# Mutating a minibinder against an integrase DNA-binding domain

The target is an integrase arm-type DNA-binding domain-containing protein from Rhodobacterales, possibly just one domain of it.

Target sequence: MPSLRLTRKSVDALPLTTAGQEFYRDDILRGFGVRVGTRSKVFFAEGQVDRQTKRVSIGRADVIAVDVARKRALGLLSAMAAGRDPSADRRALRS

Starting binder sequence: MTEMEELQERWRRLSEEYDTIQRGHDRVEAEIRAEGGLSVAEQAARYAPYDDAFEEYERGVAEWWRRFDALIAAAS

All structures and outcomes here come from computation, and none has been measured in an experiment.

## V61T

The starting design is the first parent, and its V61, in helix 2, grazes target S57 and I58. What does a threonine do here?

V61T is predicted to diminish binding, and the mutant has no reliable pose on the target. Threonine is about the size of valine, so the likely cost is a polar hydroxyl near the target's hydrophobic I58.

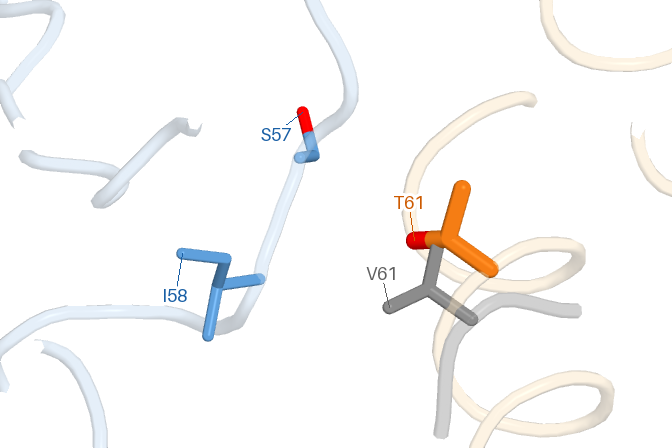
V61T near target S57 and I58, with the old side chain gray, the new one orange and target residues blue. Each close-up shows one of several predicted models, with close polar atoms joined by dashes; the discussion ignores those that don't recur across predictions.

## W65P

Binder W65, in helix 2, rests against target R72. How does proline compare?

Predicted binding diminishes, and the binder's placement becomes uncertain. Proline probably cannot replace the broad ring lying against the arginine, and it may also distort the helix.

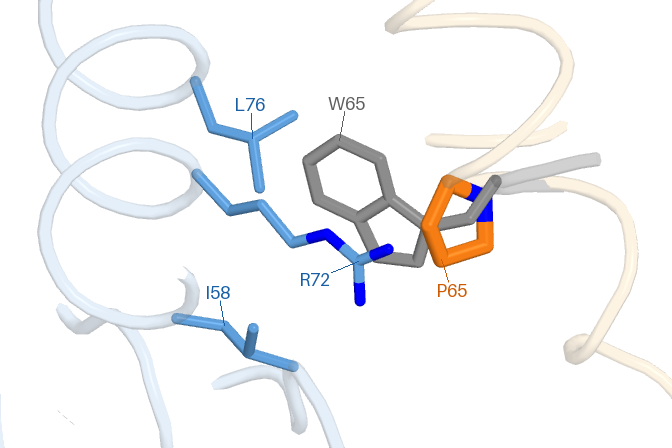
W65P with target I58, R72 and L76.

## Q22L

In binder helix 1, Q22 hydrogen-bonds to target Q21. What follows if it becomes leucine?

The mutation is predicted to diminish binding, leaving no dependable pose. Leucine's side chain cannot form hydrogen bonds, which suggests that this polar link matters.

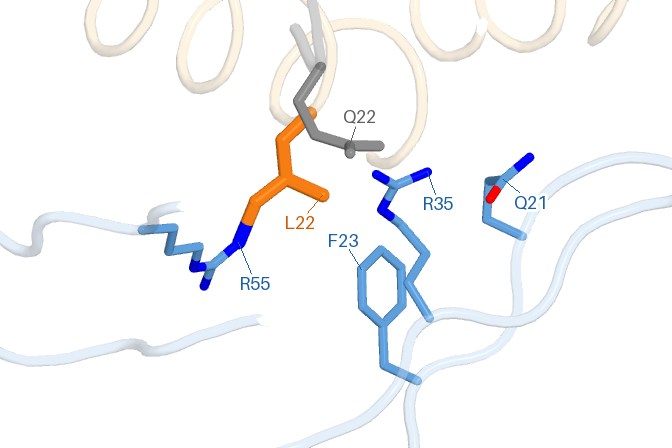
Q22L with target Q21, F23, R35 and R55.

## Y47W, Y57T and V61S

Along binder helix 2, Y47 lies on target A19 and G20, Y57 lies on target S57, and V61 brushes target S57 and I58. How do these three replacements fare together?

They are predicted to diminish binding, and no clear pose emerges. V61S echoes the polar change of V61T, but enlarging one ring or removing the other could also be responsible.

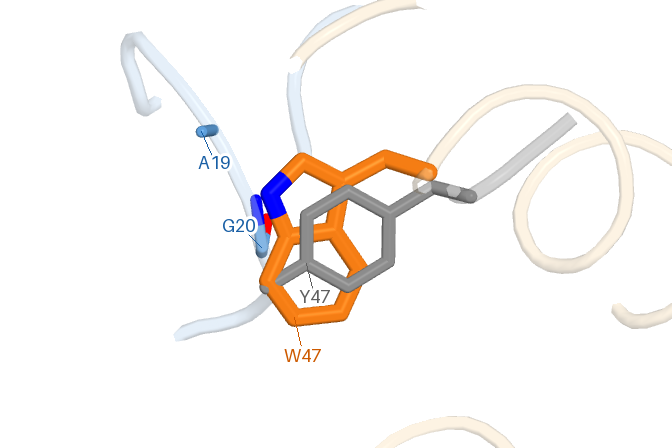
Y47W with target A19 and G20.

## E16K, Y18F and E58F

Binder E16 has no lasting target contact, and Y18 leans on target R55. Binder E58 forms a salt bridge with target R35, touches V42 and hydrogen-bonds to S57. What is expected of the triple mutant?

Binding is predicted to diminish, with the pose left unresolved. Phenylalanine can make neither of E58's polar interactions, a plausible cause, although that mutation is not tested alone.

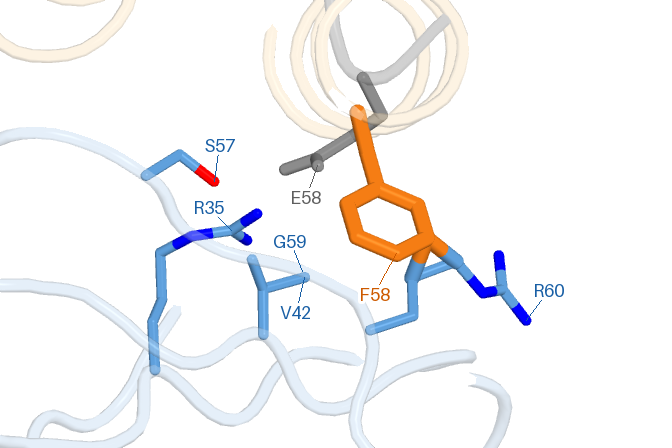
E58F with target R35, V42, S57, G59 and R60.

## Q43V

Binder Q43, in helix 2, only skims target A19. What happens with valine?

This mutant is predicted to diminish binding and cannot be placed with confidence. So light a contact does little to explain the result, though valine's poor fit to helices may contribute.

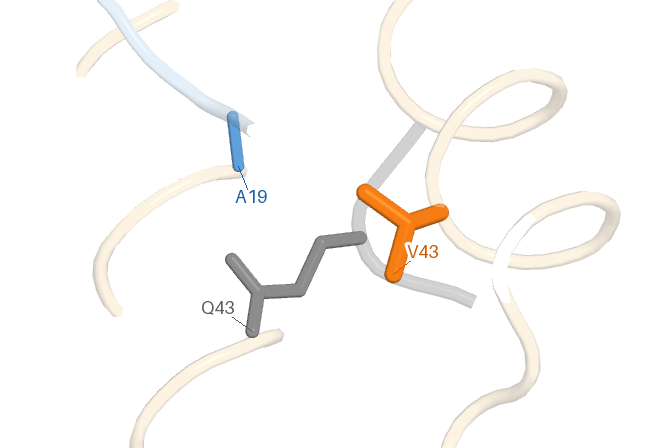
Q43V beside target A19.

## W65S

The parent's W65 covers part of target R72. What if it becomes serine?

Serine is predicted to diminish binding, and again no trustworthy pose appears. Since serine distorts a helix less than proline, the lost tryptophan surface is the likelier explanation for both mutants.

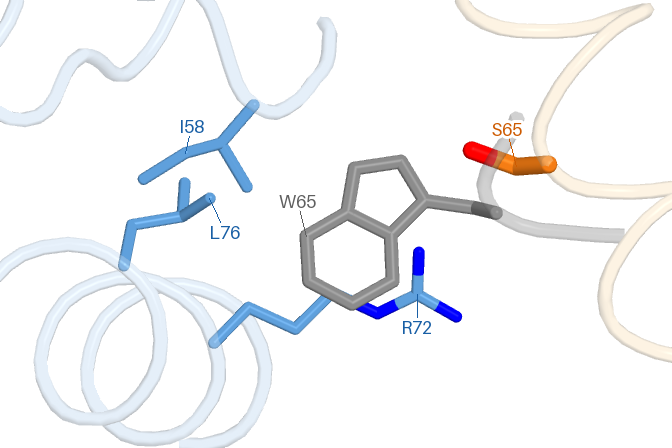
W65S with target I58, R72 and L76.

## R12K

Binder R12, in helix 1, makes glancing contact with target S87. Does lysine change anything?

Predicted binding stays about level, so the parent is kept. K12 has no persistent target contact, but it preserves the positive charge, and there is apparently little to lose in this parent.

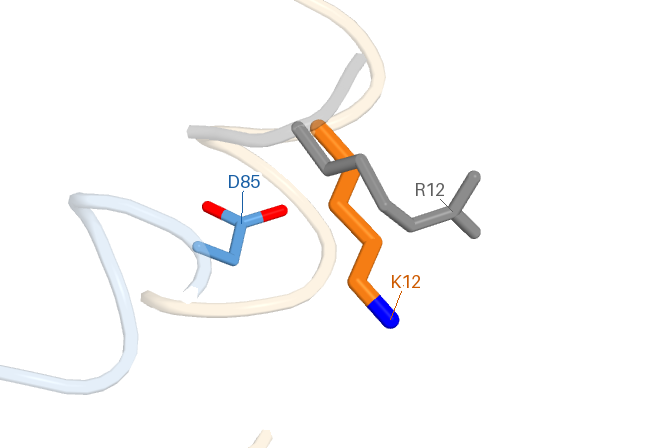
R12K near target D85.

## E16D, Y57W and W65I

Binder E16 makes no steady contact, while Y57 sits against target S57 and W65 against target R72. Where does this combination lead?

The set is predicted to diminish binding and yields no convincing pose. Losing W65 fits the earlier results at that position, but the other mutations may share the blame.

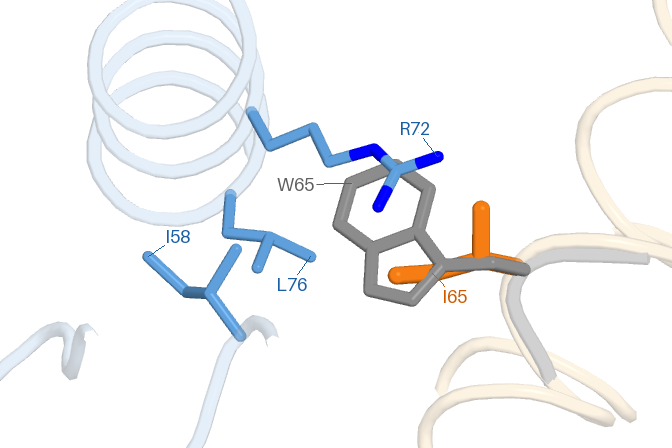
W65I with target I58, R72 and L76.

## F54I

In binder helix 2, F54 lightly touches target Q21 and R35. How does isoleucine perform?

F54I is predicted to diminish binding, and the pose is no longer well defined. A flat ring may suit the space beside the target's arginine better than a shorter, branched chain.

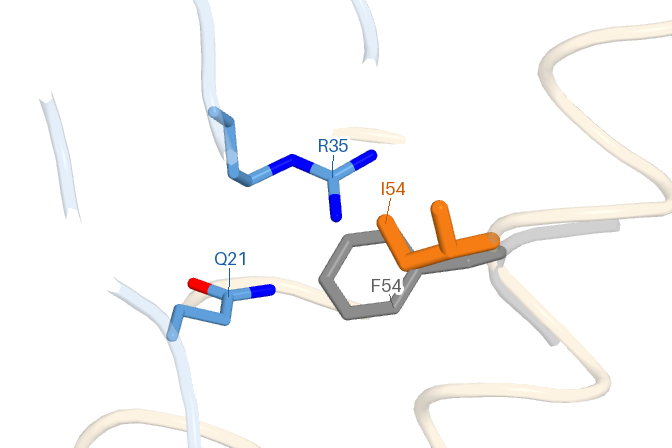
F54I with target Q21 and R35.

## S15G, H25E and Y47Q

Binder S15 grazes target K54 and V56, H25 rests on target Q21, and Y47 covers target A19 and G20. What do these mutations do jointly?

Together they are predicted to diminish binding, with no settled pose. Two rings disappear from the target's A19–Q21 loop, and glycine may loosen helix 1, but the effects cannot be separated.

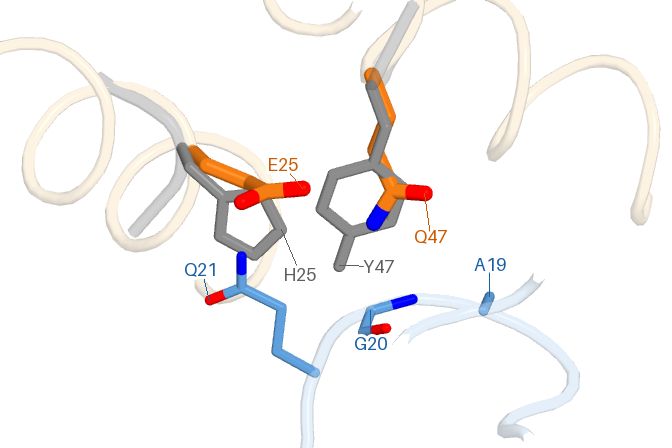
Y47Q and H25E with target A19, G20 and Q21.

## Y18I

Binder Y18, in helix 1, lies against target R55. What is the effect of isoleucine?

Diminished binding is predicted, and the mutant finds no reliable placement. Isoleucine lacks both ring and hydroxyl. The earlier mutant containing Y18F also lacks the hydroxyl, so either feature could matter.

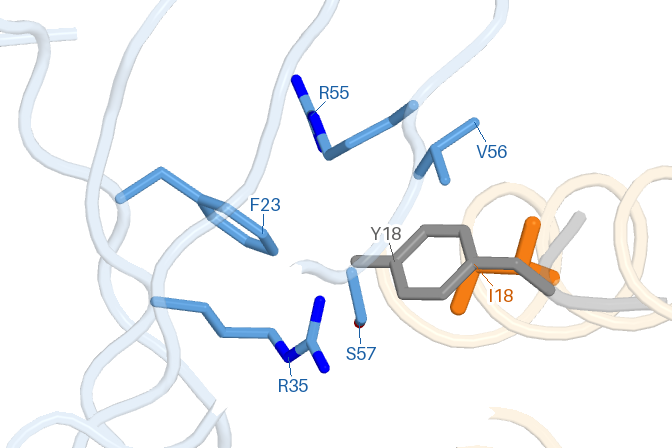
Y18I with target F23, R35, R55, V56 and S57.

## A44R

Binder A44, in helix 2, has no sustained contact with the target. What does arginine do in its place?

A44R is predicted to boost binding greatly, and this mutant becomes the parent. R44 hydrogen-bonds to the backbone of target T18. Its long side chain reaches a loop that alanine cannot, probably anchoring this end of the interface.

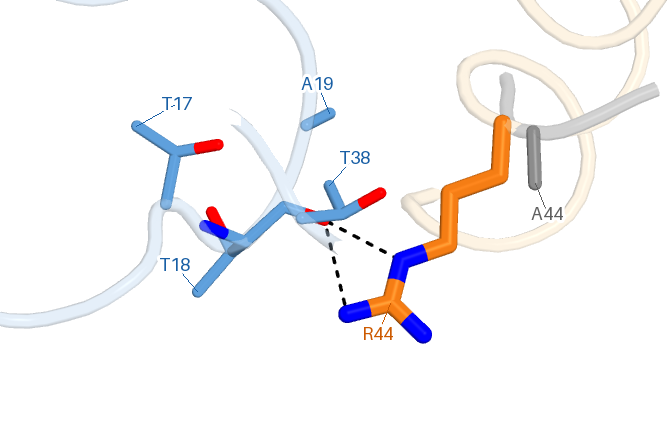
A44R with target T17, T18, A19 and T38.

## D69P

In the new parent, D69 of helix 2 forms a salt bridge with target R72. How does a proline fare here?

It is predicted to boost binding and is carried forward with A44R. P69 holds no steady target contact, but the pose shifts: binder W11 now meets target M80, binder L14 meets target V56, and binder Y18 meets target R35. This new packing along helix 1 may outweigh the lost salt bridge.

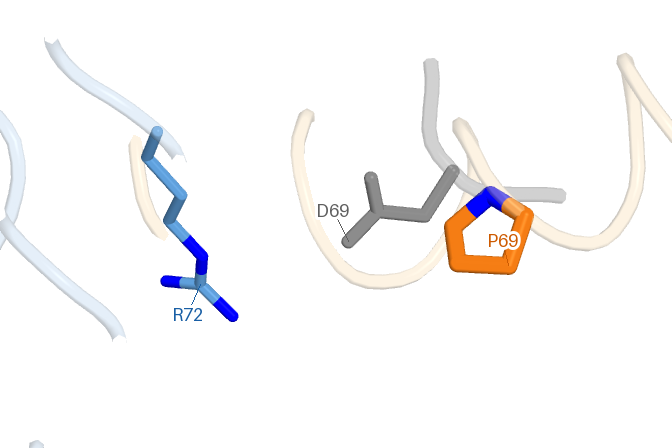
D69P beside target R72.

## W11F, S15M and P69D

In the shifted pose, binder W11 contacts target V49, A79 and M80, binder S15 contacts target K54, and P69 has no regular partner. What comes of changing all three?

The trio is predicted to boost binding and becomes the parent, retaining A44R. The pose moves again. F11 nestles against target V56, L76, P86 and S87, M15 lies on target V56, and the restored D69 pairs with target R72.

Binder V61 gains packing against target S57, while binder L14, E58 and W64 lose theirs against target V56, S57 and L76, respectively. A smaller ring and a flexible methionine may fit the hydrophobic patch while allowing the salt bridge, though no single mutation can be credited.

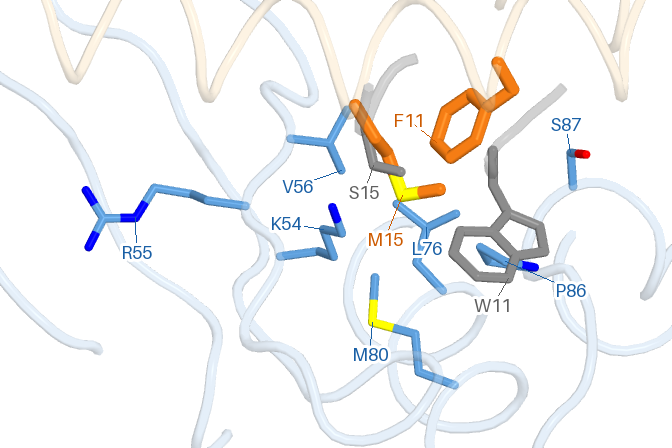
W11F and S15M with target K54, R55, V56, L76, M80, P86 and S87.

## A48R

Binder A48, in helix 2, just reaches target R39. What does arginine bring here?

Predicted binding is essentially unchanged, and the parent stays. R48 makes no lasting contact, perhaps because it turns away from the like-charged target residue.

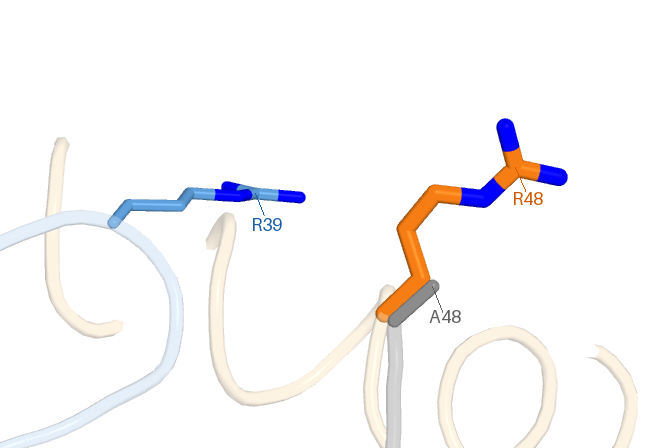
A48R near target R39.

## E29R

Binder E29, in helix 1, has no stable target contact. Does reversing its charge matter?

The mutation leaves predicted binding much the same and is not kept. R29 also finds no partner, so this position probably lies outside the interface.

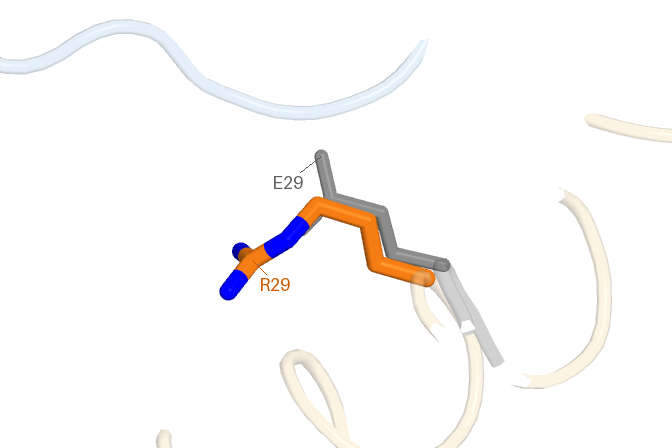
E29R, with no target residue close enough to be drawn.

## The final design

The best design carries W11F, S15M and A44R, with D69 back as it began. It has a confidently modelled interface and is predicted to bind far better than the start.

Final binder sequence: MTEMEELQERFRRLMEEYDTIQRGHDRVEAEIRAEGGLSVAEQRARYAPYDDAFEEYERGVAEWWRRFDALIAAAS

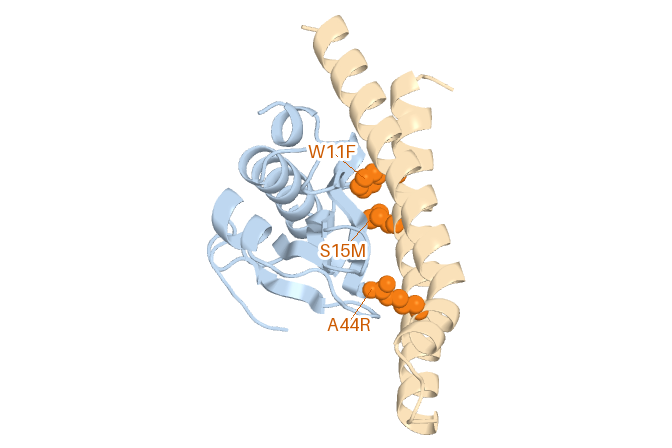
The final complex, with the target pale blue, the binder pale orange and side chains that differ from the start as orange spheres.

## What this target wants from a binder

The predictions favor a long hydrogen-bond donor at binder position 44, where arginine reaches the backbone of target T18. They also favor hydrophobic F11 and M15 around target V56, a pair supported only as part of a combined change.

Aromatic side chains appear to carry much of the interface: binder Y18 on target R35, R55 and V56, binder F54 on target R35, and binder W65 on target R72 and L76. Position 61 seems to need a nonpolar group against target S57 and I58, and position 22 a hydrogen-bonding partner for target Q21. Binder H25, Y47 and Y57 add ring contacts, though none is tested alone.

In the final model, binder acids meet the target's arginines: E58 pairs with R35, D52 and E55 with R39, and D69 with R72. That last pair can be traded for other packing.

The predictions argue against stripping the rings from binder positions 18, 54 or 65, making 61 polar, or putting leucine at 22 or valine at 43. Arginine at 29 or 48, where it finds no partner, offers no expected gain.